# A two-helix minibinder against a Sphingobacterium mobile element protein

The surface covered by the binder was a mostly helical patch on a mobile element protein from Sphingobacterium. It took in the start of the target chain, a helix bearing both nonpolar and polar side chains, and a stretch near the far end of the sequence, which may represent just one domain of the protein.

Target sequence: MLARLSTLDFITRKENIIVNGASGVGKSHLAQALGNQACLSGLKTLYCITARLFKKLKLSRVDGTYLKELEKLIRTDLLILDDFGLQAFDNQDRETLMDIIDDRHGRKSTIISSQIPVSAWYEIIGGEGTIADAILDRIVNSSHRIDLKGLSLRKGILKQE

Starting binder, 65 residues: MSFAEKLEKFFEKNEARFIEFEARAQILEERGDEDSEEEKEYAKEYNEFTADFLREFYEILEEAQ

In silico complex, binder last:
């Protein structure tokens, strides 16, 4: 399993990676190193600071370029969402996140780095109805989790921890 | 040394290298199309560094199993 991360097999398998850890423990550097190796392998890779990306996408809805920007994110072989969960989500942000994740699920790979534990993401994403649940199901069920404080590597199963 | 302490020290020892590469990248970006040899040297060094970084990270993880 660990060799699969070093060979970028998770990208071939269309799996995700979630890196959790407090600020200053190197989760962004791990994501950046994985992104650079994906680029060297000829994969389309995009690194984004999550809050900046969502701000950019809000502006793109106003200037009429949202679908073009969204298509770029959906087509990328590896998308890196760094510092996930630092800003509250409004209704438009939740729709944007679902737009990104739903079309990528099972077809492309996403790395999400966050200092916010996955167990808290439901409340941070929030919203009415089942949208937070739907988003989390798509992210978590096909992900490898790396928790840098009490490190464990697991695939799609929360209880192995 | 615990696994968590080993991993924390691993990230700490590499932090200065990431900061150095970030600073070099900023300088090269500000120059624009100036010196492609320096950009090629930077890319080669960064590529080797990230590969070595990931290899060492995985070795640490493998020891914890």
């Amino acid at each position: 399993m660990l060799a699969r991360l070093s060979t970028l097999d998770f990208i071939t398998r269309k799996e995700n990676i979630i890196v959790n850890g407090a600020s200053g423990v190197g989760k962004s550097h791990l994501a950046q190193a994985l992104g650079n190796q994906a680029c060297l392998s000829g994969l389309k890779t995009l690194y984004c600071i999550t809050a900046r990306l969502f701000k950019k996408l809000k502006l793109s809805r106003v200037d009429g370029t949202y679908l073009k920007e969204l298509e770029k994110l959906i087509r990328t072989d590896l998308l890196i969402l760094d510092d996930f969960g630092l800003q509250a989500f409004d209704n438009q942000d939740r729709e944007t996140l679902m737009d990104i994740i739903d079309d990528r699920h099972g077809r492309k790979s996403t790395i999400i780095s966050s200092q916010i534990p996955v167990s808290a993401w439901y409340e941070i994403i929030g919203g009415e109805g089942t949208i937070a649940d739907a988003i989390l199901d798509r992210i978590v069920n096909s992900s490898h989790r790396i928790d840098l404080k009490g490190l464990s590597l697991r695939k799609g199963i929360l209880k192995q921890e | 040394m615990s696994f968590a302490e080993k991993l924390e020290k691993f990230f700490e020892k590499n932090e200065a290298r990431f900061i150095e590469f970030e600073a070099r990248a900023q300088i090269l970006e500000e120059r624009g199309d100036e010196d492609s040899e320096e950009e090629k040297e930077y890319a080669k060094e960064y590529n080797e560094f990230t590969a070595d970084f990931l290899r060492e990270f995985y070795e640490i993880l493998e020891e914890a199993q």

The binder's first helix lay against target Gly26, His29, Leu148 and Leu151. Its second ran along the target helix from His29 to Leu40 and reached Leu2, Leu5 and Ser6. Each design below was made from, and compared with, the template, meaning the best design up to that point. All structures and binding outcomes here were computed rather than measured.

## 1. Y58F

The substitution Y58F, in the second helix, made predicted binding stronger. Binder Tyr58 had rested against target Leu5 and Ser6 and hydrogen-bonded to the Leu5 backbone. Phe58 gave up that bond, kept both neighbours and added target Leu2, while binder Phe57 gained contact with target Ile146. A wholly nonpolar ring probably suited this leucine-rich corner better. This design became the template.

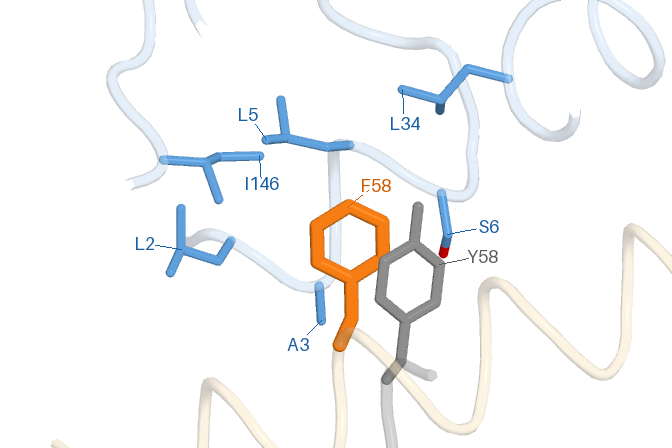
Y58F near target Leu2, Leu5 and Ser6, with the old side chain in gray, the new one in orange and target residues in blue. Only one of the repeated predictions is pictured each time, with dashes for its possible hydrogen bonds; only those that persist from model to model count as bonds in the text.

## 2. E12M

Predicted affinity was essentially unchanged by E12M, in the first helix. Binder Glu12 had only grazed target Leu153, and methionine found no consistent partner. A hydrophobic side chain presumably offers little where it cannot be buried, and the template stayed as it was.

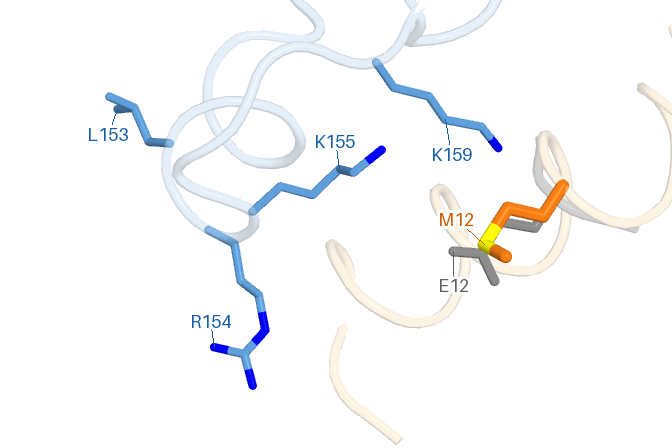
E12M with target Leu153, Arg154, Lys155 and Lys159.

## 3. E8K

Reversing a first-helix charge with E8K left predicted binding about the same. Binder Glu8 had brushed the target from Leu151 to Arg154, whereas Lys8 made no lasting contact. Despite the nearby arginine, the negative charge seemed to contribute little. The lysine was not kept.

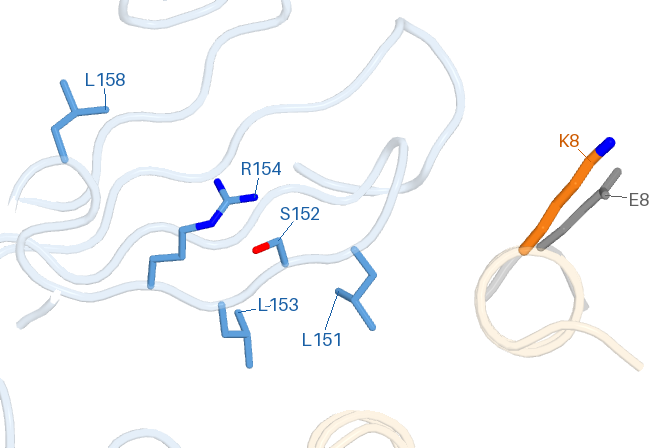
E8K beside target Leu151, Ser152, Leu153 and Arg154.

## 4. F18L

With F18L, in the first helix, predicted binding was much weaker. Binder Phe18 had lain against target His29. Leucine reached both His29 and Val25, but the binder moved, losing contacts from its Glu15 to target Val25 and its Thr50 to target Asn36, along with the backbone hydrogen bond from its Asn47 to target Gln37. A flat aromatic ring against the histidine may have set the binder's position in a way that branched leucine could not. Phe18 stayed.

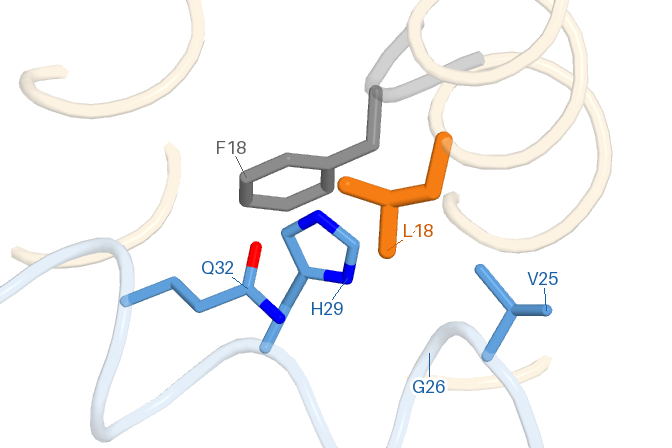
F18L with target Val25, Gly26, His29 and Gln32.

## 5. F57Y

F57Y added a hydroxyl in the second helix, and predicted affinity fell sharply. Binder Phe57 had nestled among target Leu30, Ile146 and Leu148; tyrosine kept the leucines but lost Ile146. Burying a hydroxyl costs energy unless it finds a hydrogen-bond partner, which this hydrophobic cluster probably could not supply. The template retained phenylalanine.

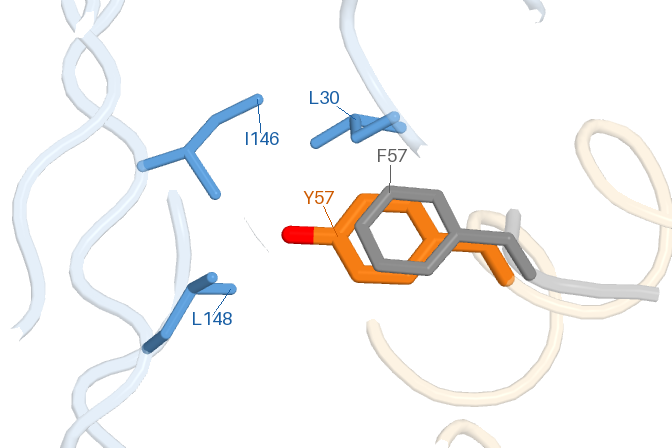
F57Y among target Leu30, Ile146 and Leu148.

## 6. A51M

A51M, in the second helix, made no real difference to predicted binding. Binder Ala51 had been only marginally in contact with target Gln37, and the same was true of the much longer methionine. The extra atoms apparently found nothing to fill, and the substitution was set aside.

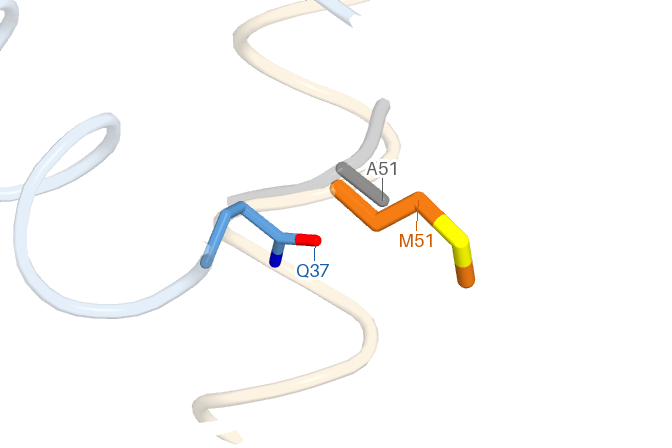
A51M next to target Gln37.

## 7. L61A

Trimming the second helix's Leu61 with L61A gave a similar predicted affinity. The leucine had leaned on target Leu2, which alanine scarcely reached. The binder also moved, and its Asn47 lost the backbone hydrogen bond to target Gln37. These losses do not explain the level outcome, though it suggests that bulk at position 61 was dispensable. The template was unchanged.

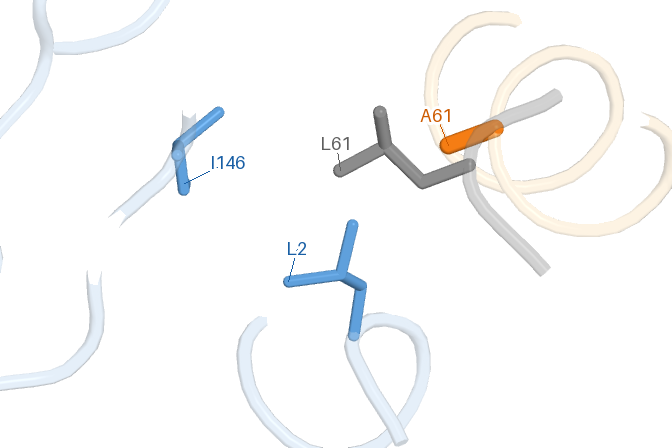
L61A with target Leu2 and Ile146.

## 8. F11S

Predicted binding was weaker after F11S, in the first helix. Binder Phe11 had covered target Gly26, Leu148 and Leu153, while serine merely skimmed Gly24, Val25 and Gly26. The binder settled differently: its Phe58 and Leu61 picked up target Leu30 and Leu151, respectively, but its Glu15 lost target Val25 and its Phe57 lost target Ile146. Glycine leaves room for a ring to approach the backbone, and small, polar serine probably left that room empty. Phe11 was retained.

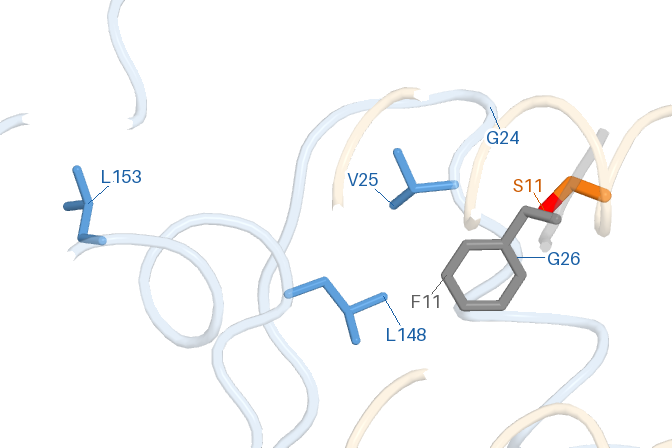
F11S with target Gly24, Val25, Gly26, Leu148 and Leu153.

## 9. T50Y

T50Y, midway along the second helix, lowered predicted affinity greatly. Binder Thr50 had sat against target Ala33 and Asn36, hydrogen-bonding to Asn36 and Gln37. The tyrosine design could not be placed on the target with confidence, so its contacts were unknown. A plausible inference is that the ring was too large to reproduce threonine's close polar fit. It was not adopted.

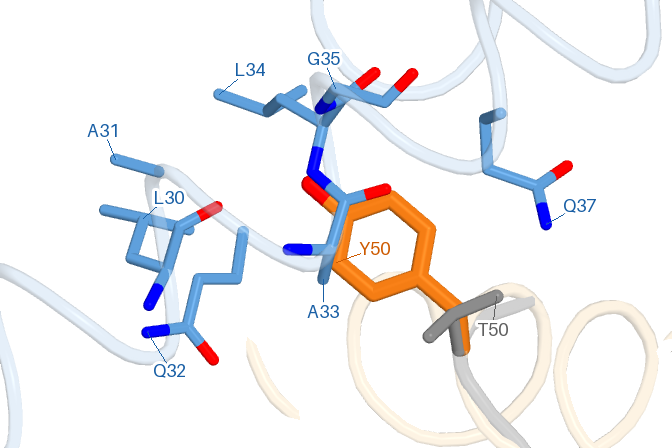
T50Y laid onto the template's pose, with target residues including Gln32, Ala33, Leu34 and Gln37.

## 10. Y46M

The second-helix substitution Y46M led to weaker predicted binding. Binder Tyr46 and its replacement both lay against target Asn36, and binder Glu62 even gained a hydrogen bond to the backbone of target Met1. The contacts therefore do not account for the decline, although a broad ring may cover an amide better than a flexible chain does. Tyr46 remained.

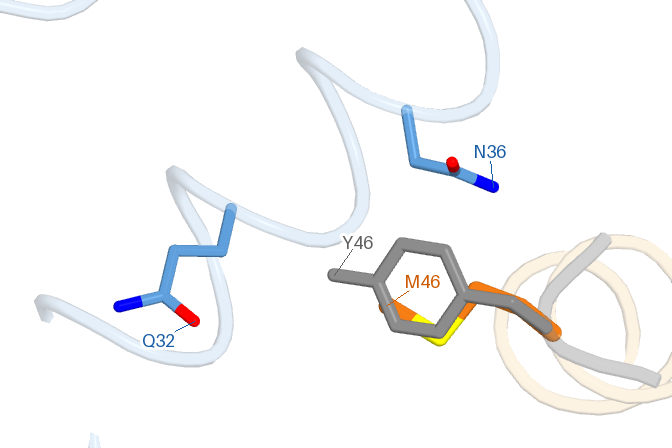
Y46M beside target Gln32 and Asn36.

## 11. F3L and L61M

Made together, F3L in the first helix and L61M in the second raised predicted affinity. Binder Phe3 had touched target Leu151 in the starting design, but it had no persistent contact in the template, and neither did Leu3. Binder Met61 met target Leu2 just as leucine had. The contacts leave the gain unexplained, and neither substitution can be credited alone. Both entered the template.

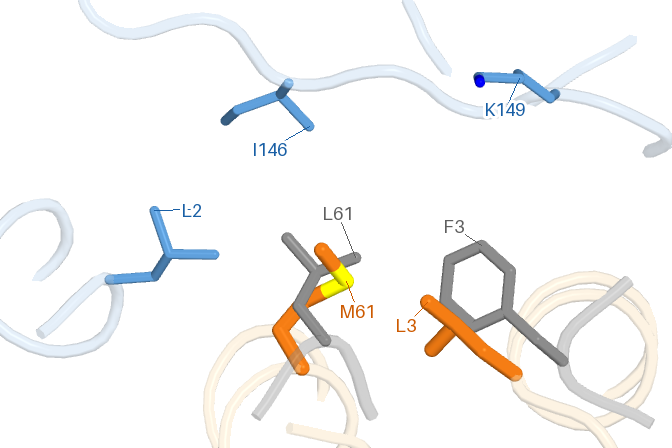
F3L and L61M with target Leu2, Ile146 and Lys149.

## 12. N47G

N47G removed a side chain from the second helix, and predicted binding was stronger. Binder Asn47 had hydrogen-bonded to target Asn36, rested on Leu40 and made a backbone hydrogen bond to Gln37. Glycine preserved only the backbone bond, while binder Ala4 gained contact with target Leu151. Glycine usually destabilizes helices, but here it may have let the binder seat more comfortably. This design became the template.

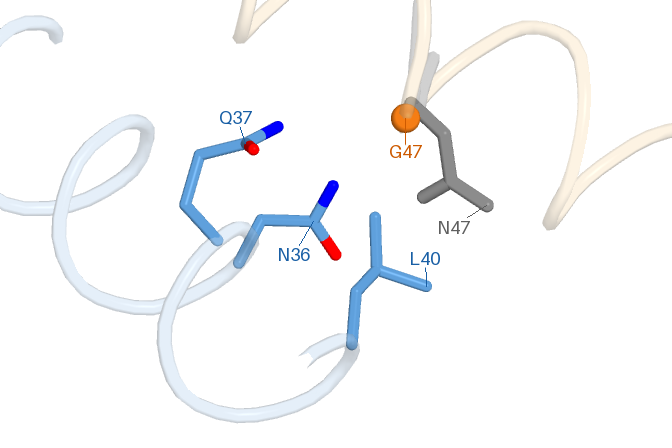
N47G with target Asn36, Gln37 and Leu40.

## 13. T50Y

On the template that now carried Gly47, T50Y made predicted binding far weaker. This time tyrosine was modelled against target Ala33, Asn36 and Gln37, but without threonine's hydrogen bonds to the latter two. Binder Gly47 lost its backbone bond to Gln37, and binder Ala4 lost target Leu151. As in design 9, the ring seemed too bulky for a close approach between the helices, so Thr50 stayed.

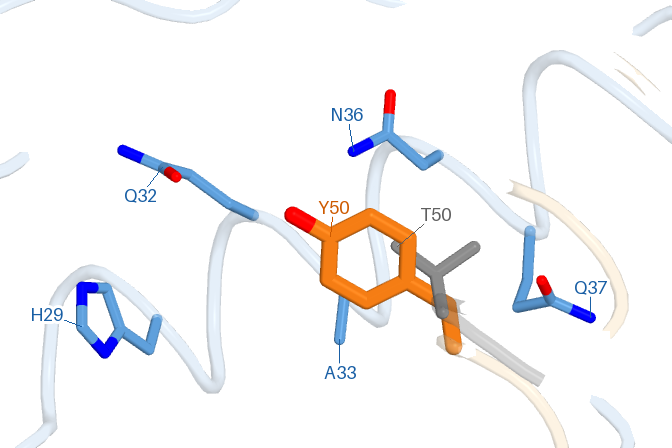
T50Y with target His29, Gln32, Ala33, Asn36 and Gln37.

## 14. F18S

Predicted affinity was much lower with F18S. Serine hardly reached target His29, on which the first helix's Phe18 had rested. The binder repositioned, bringing its Phe21 onto His29, its Ala25 onto target Gln32 and its Arg24 into a hydrogen bond with target Asn36. These new contacts did not compensate. Together with F18L, this suggested that an aromatic ring at position 18 held the binder in register, and the template kept it.

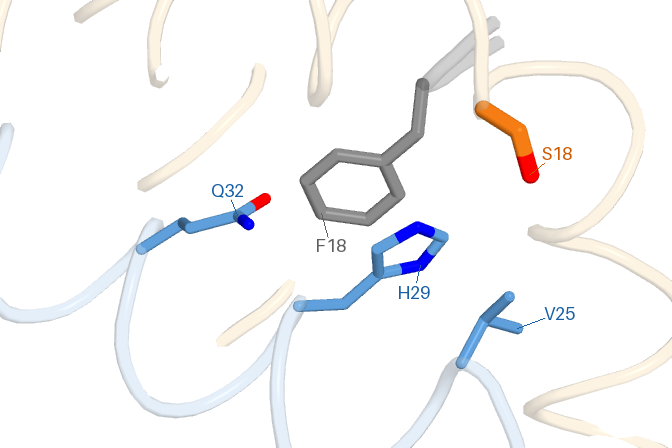
F18S with target Val25, His29 and Gln32.

## 15. E62D

Shortening an acidic side chain with E62D, near the end of the second helix, left predicted binding roughly level. Binder Glu62 had lain against target Met1 and Ala3. Aspartate instead touched Leu2 and hydrogen-bonded to the backbone of Leu2 and Ala3, while binder Ala4 lost target Leu151. Gains and losses may have cancelled, and Glu62 was kept.

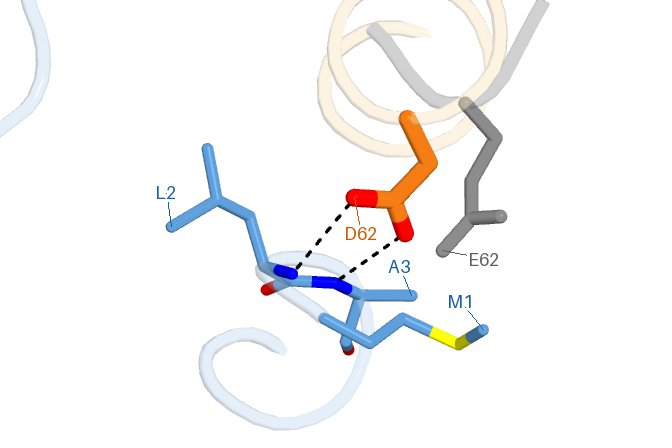
E62D beside target Met1, Leu2 and Ala3.

## 16. Y46H and L54D

Combining Y46H and L54D in the second helix gave far lower predicted affinity. Binder Tyr46 had covered target Asn36, and binder Leu54 had fitted against target Ala33, Leu34 and Gln37. No reliable binding arrangement emerged for the new design. Burying a charged aspartate in that largely nonpolar spot would be costly, but design 10 showed that losing Tyr46 could also hurt, so the effects cannot be separated. Neither was carried forward.

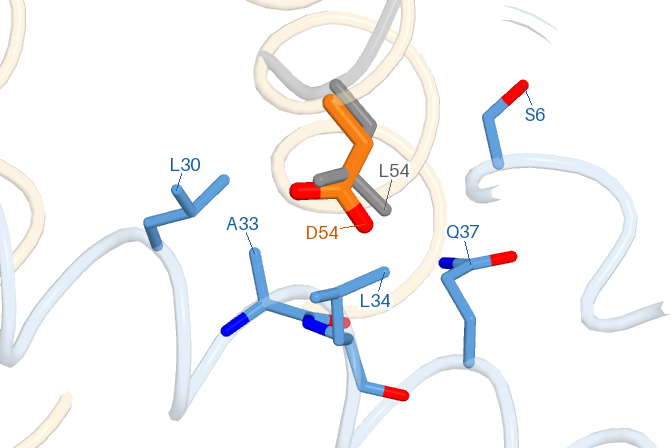
L54D laid onto the template's pose, with target Ser6, Leu30, Ala33, Leu34 and Gln37.

## 17. E15G and A51I

E15G in the first helix, paired with A51I in the second, weakened predicted binding. Binder Glu15 had lightly touched target Val25 and His29, and glycine kept only a faint contact with His29. Binder Ile51 met target Gln37 more fully than alanine had, but binder Ala4 lost target Leu151. Glycine may have loosened the first helix, or branched isoleucine may have crowded a site that tolerated methionine; neither was tested alone. The template stood.

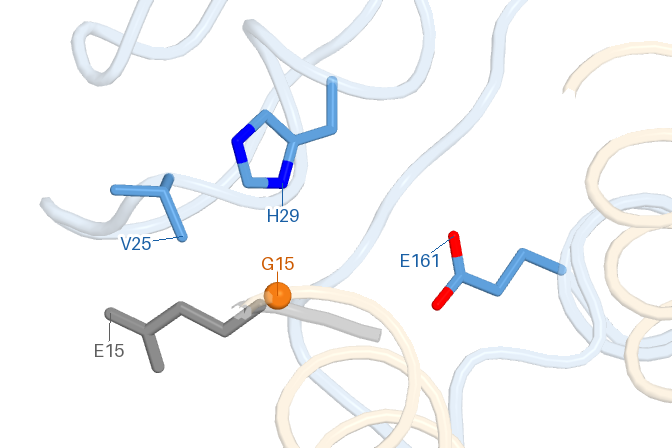
E15G with target Val25, His29 and Glu161.

## What this target wants from a binder

The best design overall was design 12, carrying F3L, N47G, Y58F and L61M. Its predicted binding was far stronger than that of the starting binder, and its interface was modelled with confidence.

Final binder: MSLAEKLEKFFEKNEARFIEFEARAQILEERGDEDSEEEKEYAKEYGEFTADFLREFFEIMEEAQ

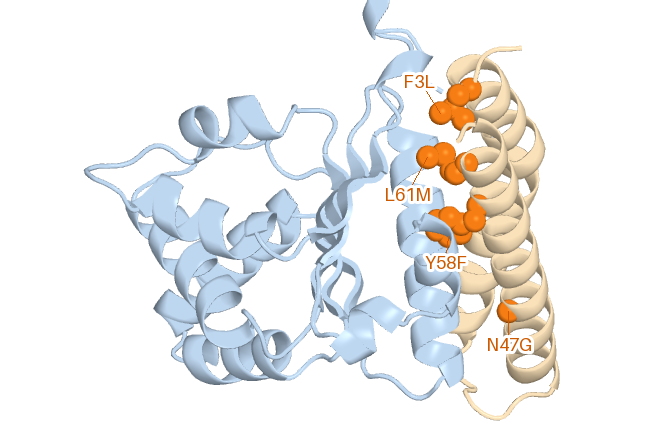
The whole final complex, with the target in pale blue, the binder in pale orange and side chains that differ from the start as orange spheres.

The predictions favored a broad, phenylalanine-rich face. On the binder's first helix, that meant Phe11 over target Gly26 and Leu148, and Phe18 against target His29. On the second, it meant Phe57 among target Leu30, Ile146 and Leu148, and Phe58 against target Leu2, Ala3, Leu5 and Ser6. Binder Phe53 and Leu54 completed the nonpolar cover around target Leu30, Ala33 and Leu34, although Phe53 was never varied and Leu54 was changed only in a pair.

Around target Asn36 and Gln37, the predictions favored a close fit, with the binder supplying a small hydrogen-bonding threonine at 50, glycine at 47 and tyrosine at 46. Single substitutions at binder positions 8, 12, 51, 61 and 62 made little difference to predicted affinity.

The predictions argued against smaller, non-aromatic side chains at 11 and 18, hydroxyls on the rings at 57 and 58, a bulky ring at 50, methionine at 46 and, less certainly, a charge at 54.